# Side-chain edits in a minibinder against a STAS domain

The target is a STAS domain-containing protein from Micrococcales.

Target sequence: MATIVSAPDLTLTHPVTSIGLPSGGRLDAAAVLSLRGPVATAVADGPVLVLLDVSGVDGVSPSGIAGLLDLLRVVRSRGGDLRIFGASTAVQHAFTALGLDAVARVYGGHDEARGLLASRAS

Starting binder sequence: MTEAEEVDLMARQLVGAAMGSADTRAQKERLGSNFARHMGFTKKQAKLFRKLYKKYLEEALAQ

Predicted starting complex, target first:
């Protein structure tokens, strides 16, 4: 019988890394491009929980959202997860409009995204 | 990158996300429809995106 810790319990069995976006910008293609290197490095050695701080951005572009979802897919394909926290109203509205609650949950803060506190629906 | 090439990349990226995360065909189709409706596309961009998303989703489901 296998009692395997699954992806939902990543903070107990996998490394955690945090990456933030610069203040005053948009979640756009350039922002996502800047994340590709750090994320590739983070997932190179196995499953990782990536915590993405988006509190610095006030808007989104369609190419930024599509690229972010592609990056999430890459991290999950390696057995990890990418979790987003600090979302502005604009980012929250985009995720809600897309119906992404089951795909890419947005967390209130760092500790909730890491799983140290009970998460809150946004 | 041209406007059409950007829309094409987004369609491919969103199909990848749908295949990896959304559980049912209907959920996968809804993701594309919501994206086309809510992400600020012009009518021309939305029409192209819907066409490409449908094409790439059908190709992925056929594999």

Every structure and every change in binding described here is a model's prediction, with nothing measured at the bench.

## 1. Ala22Phe

What happens when Ala22Phe puts an aromatic ring in a loop of the binder?

The mutant is predicted to bind far more tightly than the starting design, our first baseline. Alanine has no lasting contact with the target, whereas phenylalanine rests against Leu100 and Val103 in a target loop. Both are hydrophobic, so the gain probably comes from covering nonpolar surface that a methyl group cannot reach. Elsewhere, the binder's Met39 picks up a contact with target Ala94. Phe22 is carried forward in the new baseline.

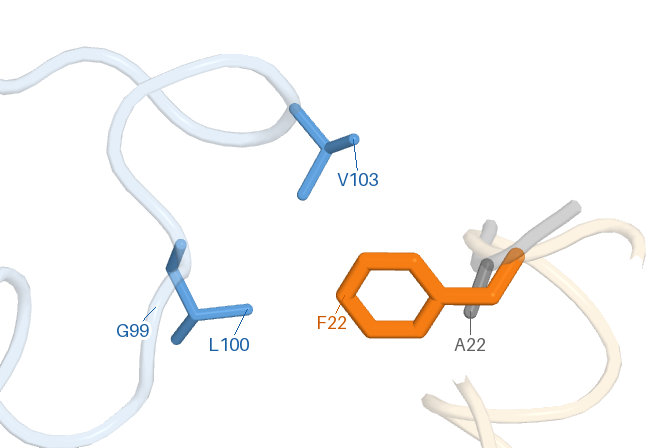
Ala22Phe, with the old side chain in gray, the new one in orange, and target Gly99, Leu100 and Val103 in blue. These views use one predicted model apiece and draw its polar contacts as dashes; the description keeps to bonds found in a majority of the models.

## 2. Met10Leu

In the binder's first helix, Met10Leu exchanges one hydrophobic residue for another. How does binding respond?

This mutant is expected to be a much weaker binder, and the baseline keeps Met10. Methionine lies across Pro62, Ser63 and Ala66 on a target helix, while leucine touches only Pro62. Further along, binder Gln13, Ser21 and Phe22 lose their contacts with target Asp70, Val103 and Leu100, respectively, although binder Asn34 gains a hydrogen bond to the backbone of target Leu98. Leucine seems to lack the reach this site needs, even though its chemistry is similar.

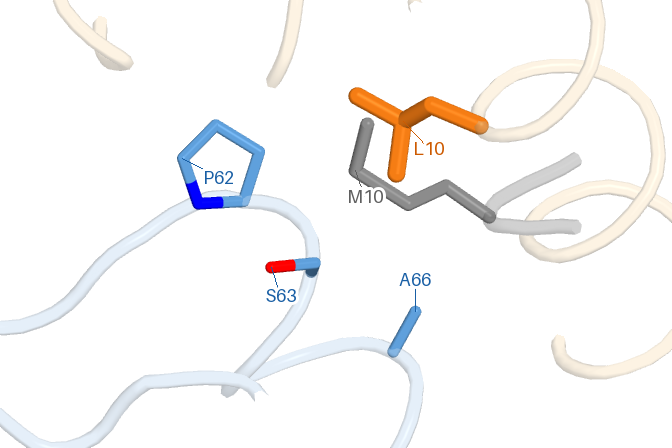
Met10Leu beside target Pro62, Ser63 and Ala66.

## 3. Met39Gln

Met39Gln places an amide in the loop after the binder's second helix. What would you expect?

The edit is predicted to be very harmful and is not kept. Met39 sits among the target's Pro62, Ile65, Ala94 and Leu98, all nonpolar. With glutamine, the binder cannot be placed reliably on the target, so there are no new contacts to interpret. The two side chains are similar in length, which suggests a problem of polarity: an amide buried here would give up water and find few hydrogen-bonding partners in return.

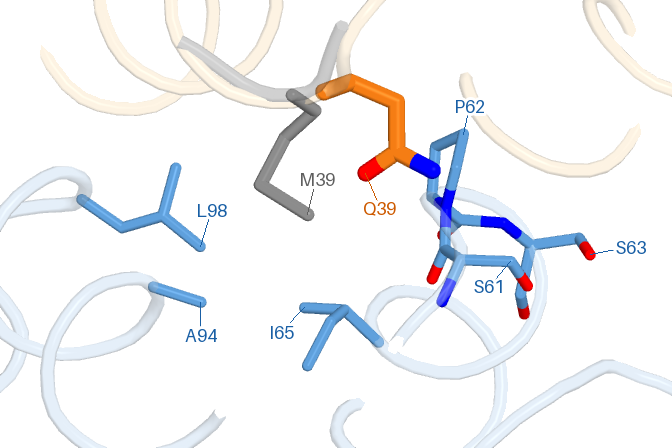
Met39Gln, laid onto the baseline's pose, with target residues including Pro62, Ile65, Ala94 and Leu98.

## 4. Phe35Val

How does the binder fare when Phe35Val replaces a ring in its second helix with a small branched side chain?

It is predicted to bind far more weakly, so Phe35 stays. The ring spans target Pro62, Ile65, Ala66 and Leu98, and valine retains only Pro62 and Leu98. The binder also shifts on the target. Its Met10 loses target Ser63 and Ala66, and its Gln13 trades target Ala66 for a hydrogen bond to Ser63. New contacts from binder Ala17 to target Ala66, and from binder Asn34 to the backbone of target Leu98, do not make up the loss. The ring's bulk likely both fills this hydrophobic patch and sets how the binder sits.

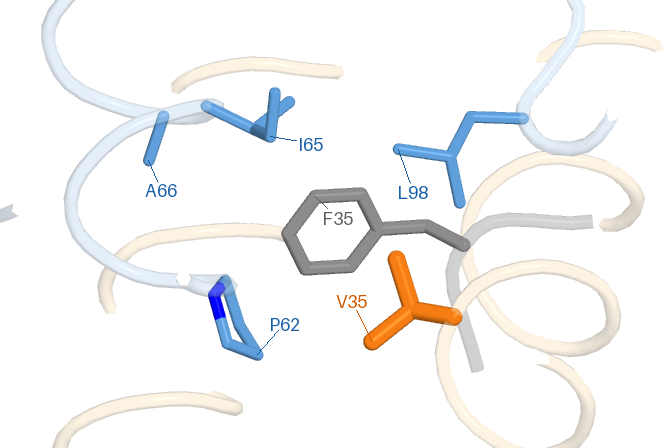
Phe35Val with target Pro62, Ile65, Ala66 and Leu98.

## 5. Ala17Phe

Back in the binder's first helix, what does Ala17Phe do?

The mutant is expected to be a stronger binder. Alanine only grazes target Leu69 and Arg73. Phenylalanine settles against Leu69 and Leu72 on the target helix and extends to Leu100 and Val103 in the target loop. The binder's Phe22 gives up its contact with Leu100, but bridging the hydrophobic faces of helix and loop appears to be worth that cost. The baseline now carries both Phe17 and Phe22.

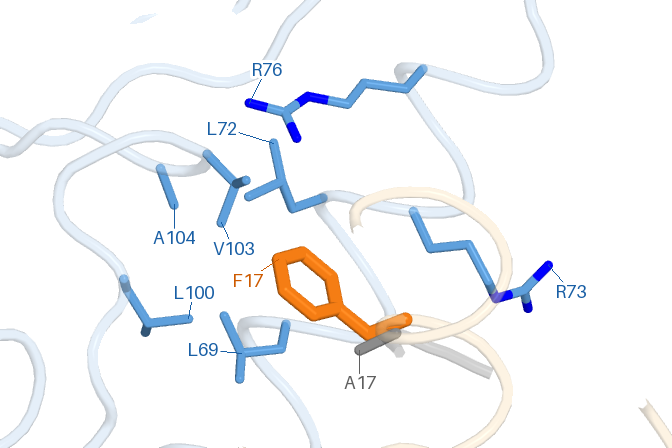
Ala17Phe among target residues including Leu69, Leu72, Arg73, Leu100 and Val103.

## 6. Leu31Val

Leu31Val shortens a side chain in the binder's second helix. Does it matter?

The edit is predicted to be harmless, though it brings no gain, and the baseline keeps Leu31. Leucine and valine alike only brush target Leu98 and Leu100, so there is probably little to lose at this position. The binder's Leu14 slips off target Ala66 without evident cost.

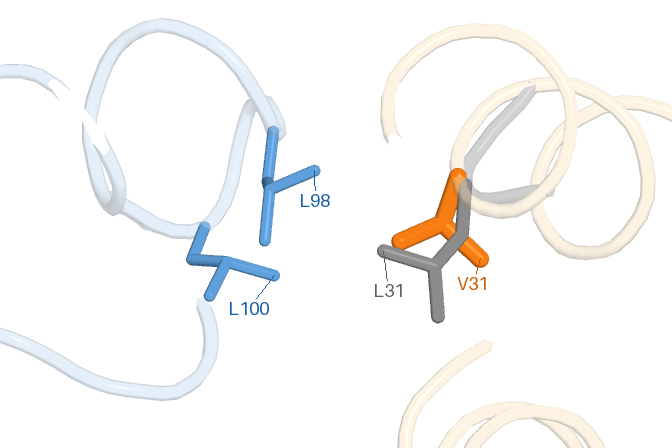
Leu31Val near target Leu98 and Leu100.

## 7. Phe17Ile

What if Phe17Ile swaps the ring in the binder's first helix for an aliphatic side chain?

This mutant is predicted to bind more weakly, and Phe17 remains. Isoleucine still meets target Leu69 and Leu72 and adds Arg73, but it no longer reaches Leu100 or Val103. A hydrogen bond appears between binder Asn34 and the backbone of target Leu98, without rescuing the result. The comparison suggests that part of the ring's value lies in reaching across to the target loop.

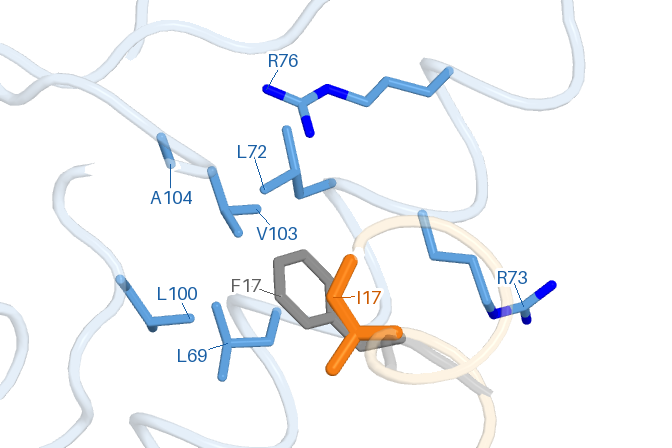
Phe17Ile with target residues including Leu69, Leu72, Arg73, Leu100 and Val103.

## 8. Gln13Lys

Gln13Lys adds a positive charge to the binder's first helix. Which way does binding move?

It is predicted to stay about where it is, so the edit is set aside. Lysine lies against target Ala66 and Asp70, just as glutamine does, while binder Phe35 loses its contact with Ala66. Despite the opposite charges, no salt bridge to Asp70 appears. Charged groups at a protein surface are often well served by water, which may be why proximity earns nothing here.

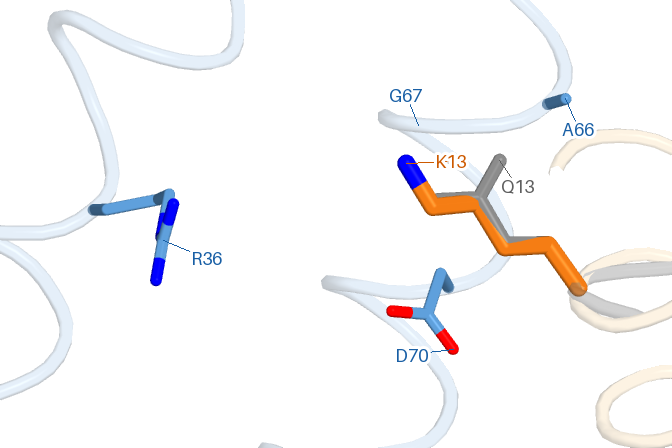
Gln13Lys alongside target Arg36, Ala66, Gly67 and Asp70.

## 9. Ser21Glu

And what of a negative charge, introduced by Ser21Glu at the end of the binder's first helix?

The mutant is expected to be neither a stronger nor a weaker binder, and Ser21 is retained. Serine touches target Val103. Glutamate instead leans on target Arg76 and forms a salt bridge with it. That attraction may be offset by the cost of drawing both charges away from water, or by the loss of the Val103 contact.

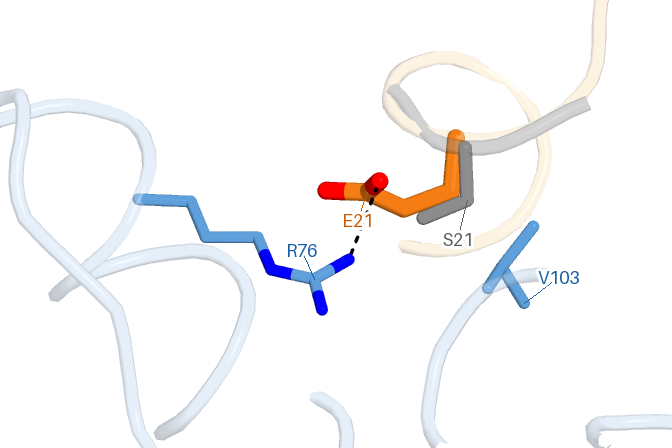
Ser21Glu with target Arg76 and Val103.

## 10. Phe17Lys

Phe17Lys gives the binder's first helix a long, flexible, charged side chain. What follows?

The edit is predicted to be severely harmful, and the baseline holds on to Phe17. Where the ring nestles among target Leu69, Leu72, Leu100 and Val103, the lysine mutant yields no trustworthy bound arrangement. A plausible reading is that this nonpolar patch cannot accommodate a charge, particularly a positive one with the target's Arg73 and Arg76 nearby.

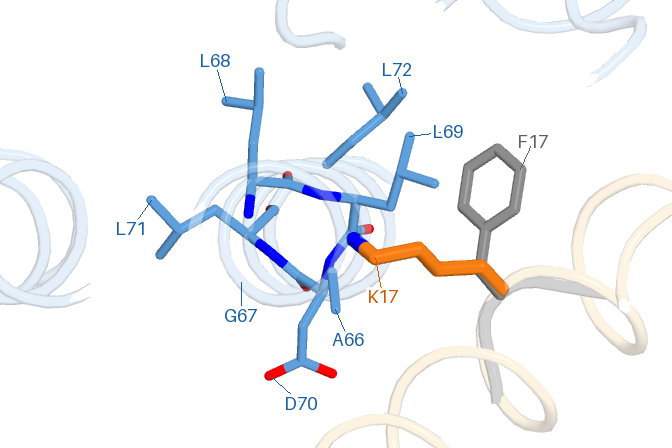
Phe17Lys, superimposed on the baseline's pose, with the target stretch from Ala66 to Leu72.

## 11. Met10Phe

How does the binder's first helix take an aromatic ring, through Met10Phe?

The mutant is predicted to bind about as tightly as the baseline, which keeps Met10. Phenylalanine covers target Pro62, Ser63 and Ala66, the same surface as methionine. Recall that leucine reaches only Pro62 and is predicted to bind far more weakly. Together, these mutants suggest that spanning the patch matters more than whether a chain or a ring does the spanning.

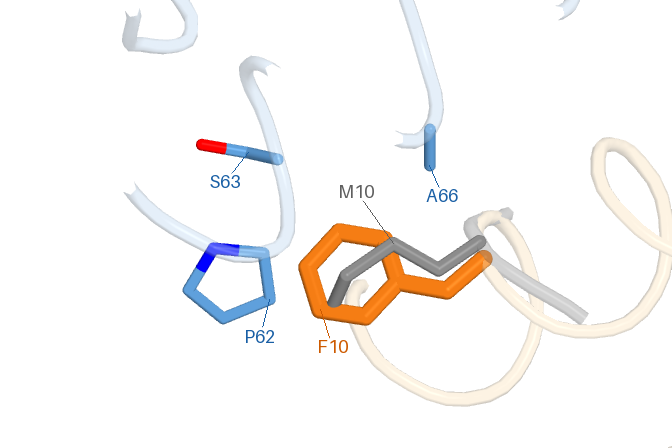
Met10Phe beside target Pro62, Ser63 and Ala66.

## 12. Leu14Ala

Leu14Ala trims a side chain in the binder's first helix to a methyl group. What is the effect?

This edit is predicted to be essentially neutral and is not carried forward. Leucine touches target Ala66, while alanine has no persistent partner on the target. Meanwhile, binder Leu31 gains target Leu98, and binder Phe35 loses target Ile65. Leu14 seems to contribute little, perhaps because binder Met10, Gln13 and Phe35 also cover Ala66.

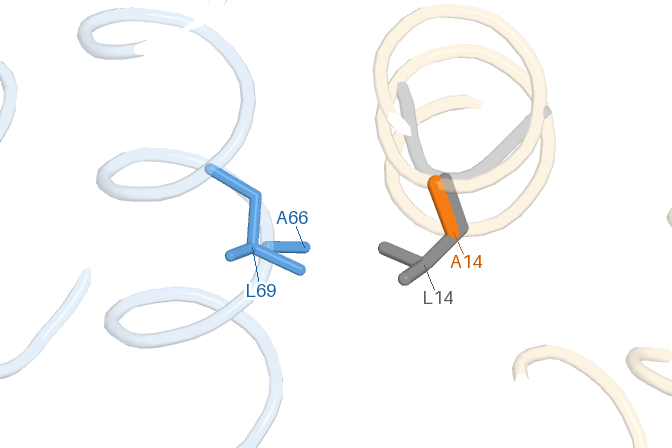
Leu14Ala near target Ala66 and Leu69.

## 13. Gln13Met

Suppose Gln13Met turns a polar residue in the binder's first helix into a nonpolar one. What then?

Binding is expected to be much the same, and Gln13 stays. Methionine preserves the contacts with target Ala66 and Asp70 and adds one with Gly67. Since polar, charged and hydrophobic side chains fare alike, this position probably lies at a tolerant edge of the interface.

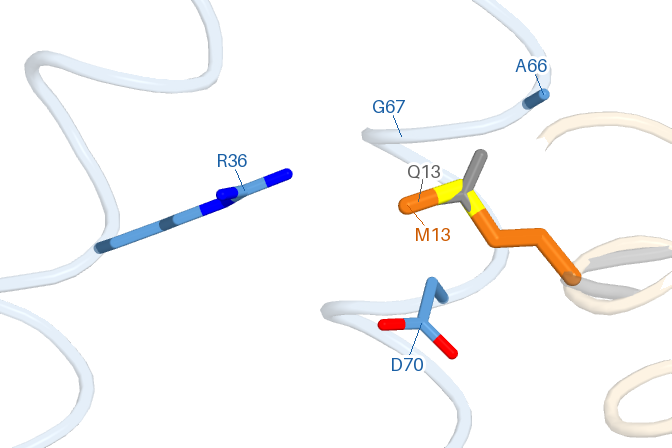
Gln13Met alongside target Arg36, Ala66, Gly67 and Asp70.

## 14. Asn34Leu

In the binder's second helix, Asn34Leu replaces an amide with a hydrocarbon of similar shape. How does that compare?

The swap is predicted to be harmless but no help, leaving Asn34 in the baseline. Asparagine rests on target Leu98 and hydrogen-bonds to the backbone of target Ala97. Leucine keeps the Leu98 contact but cannot form that bond. Either the bond is worth little in competition with water, or nonpolar contact makes up for it.

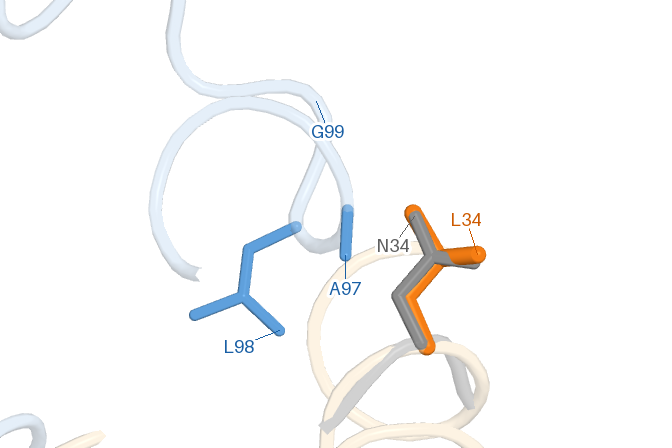
Asn34Leu with target Ala97, Leu98 and Gly99.

## 15. Leu14Val

What does a beta-branched residue do in the binder's first helix, as in Leu14Val?

The mutant is predicted to bind no more tightly and no more weakly, so Leu14 remains. Valine maintains the contact with target Ala66, and binder Leu31 again picks up target Leu98. Leucine, valine and alanine all perform similarly, which implies that size matters little here over this range.

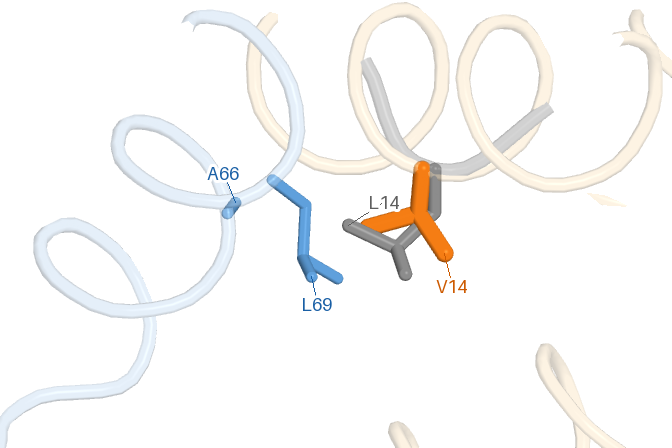
Leu14Val near target Ala66 and Leu69.

## 16. His38Asn

His38Asn puts a smaller polar residue in the binder's second helix. What would you predict?

This mutant is expected to be a comparable binder, and the baseline keeps His38. Both side chains touch target Ala97, and asparagine also hydrogen-bonds to its backbone. The new bond may simply replace one with water, leaving little net benefit.

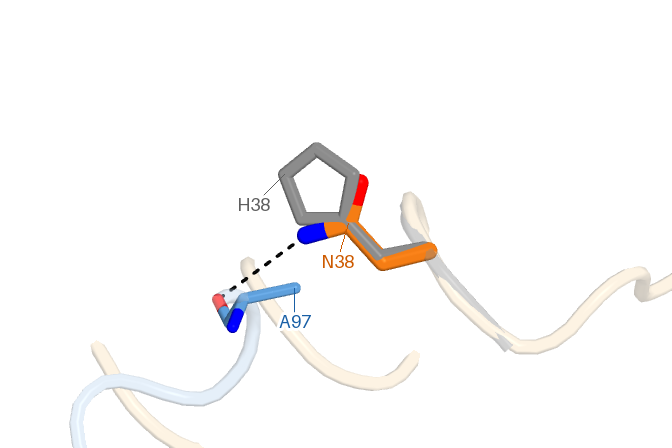
His38Asn next to target Ala97.

## What the target asks of a binder

The best design overall carries Ala17Phe and Ala22Phe. Its interface is modelled with confidence, and it is predicted to bind far more tightly than the start.

Final binder sequence: MTEAEEVDLMARQLVGFAMGSFDTRAQKERLGSNFARHMGFTKKQAKLFRKLYKKYLEEALAQ

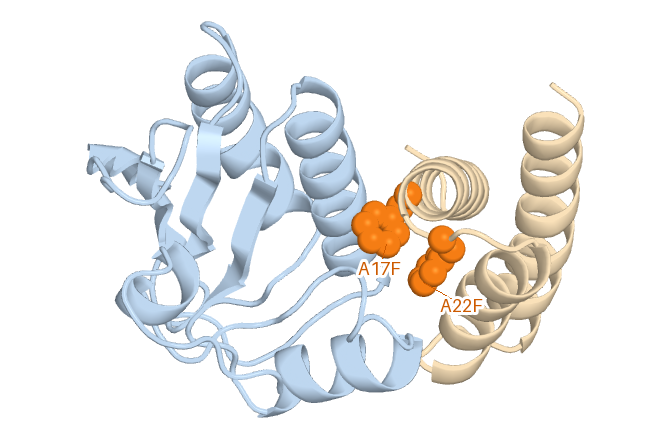
The whole final complex, with the target in pale blue, the binder in pale orange, and the side chains from Ala17Phe and Ala22Phe as orange spheres.

The predictions favor large hydrophobic side chains that reach across the target's nonpolar surface. At one end, binder Phe17 links target Leu69 and Leu72 to Leu100 and Val103, with binder Phe22 also covering Val103. At the other, binder Phe35 and Met39 lie over target Pro62, Ile65 and Leu98, while methionine or phenylalanine at binder position 10 spans target Pro62, Ser63 and Ala66.

Binder positions 13, 14, 21, 31, 34 and 38 tolerate the edits tried, and an added salt bridge or hydrogen bond there brings no predicted gain. What the predictions disfavor is lost reach at the main sites, as with Leu10, Ile17 or Val35 in the binder, and polar or charged groups facing the hydrophobic patches, as with its Gln39 or Lys17.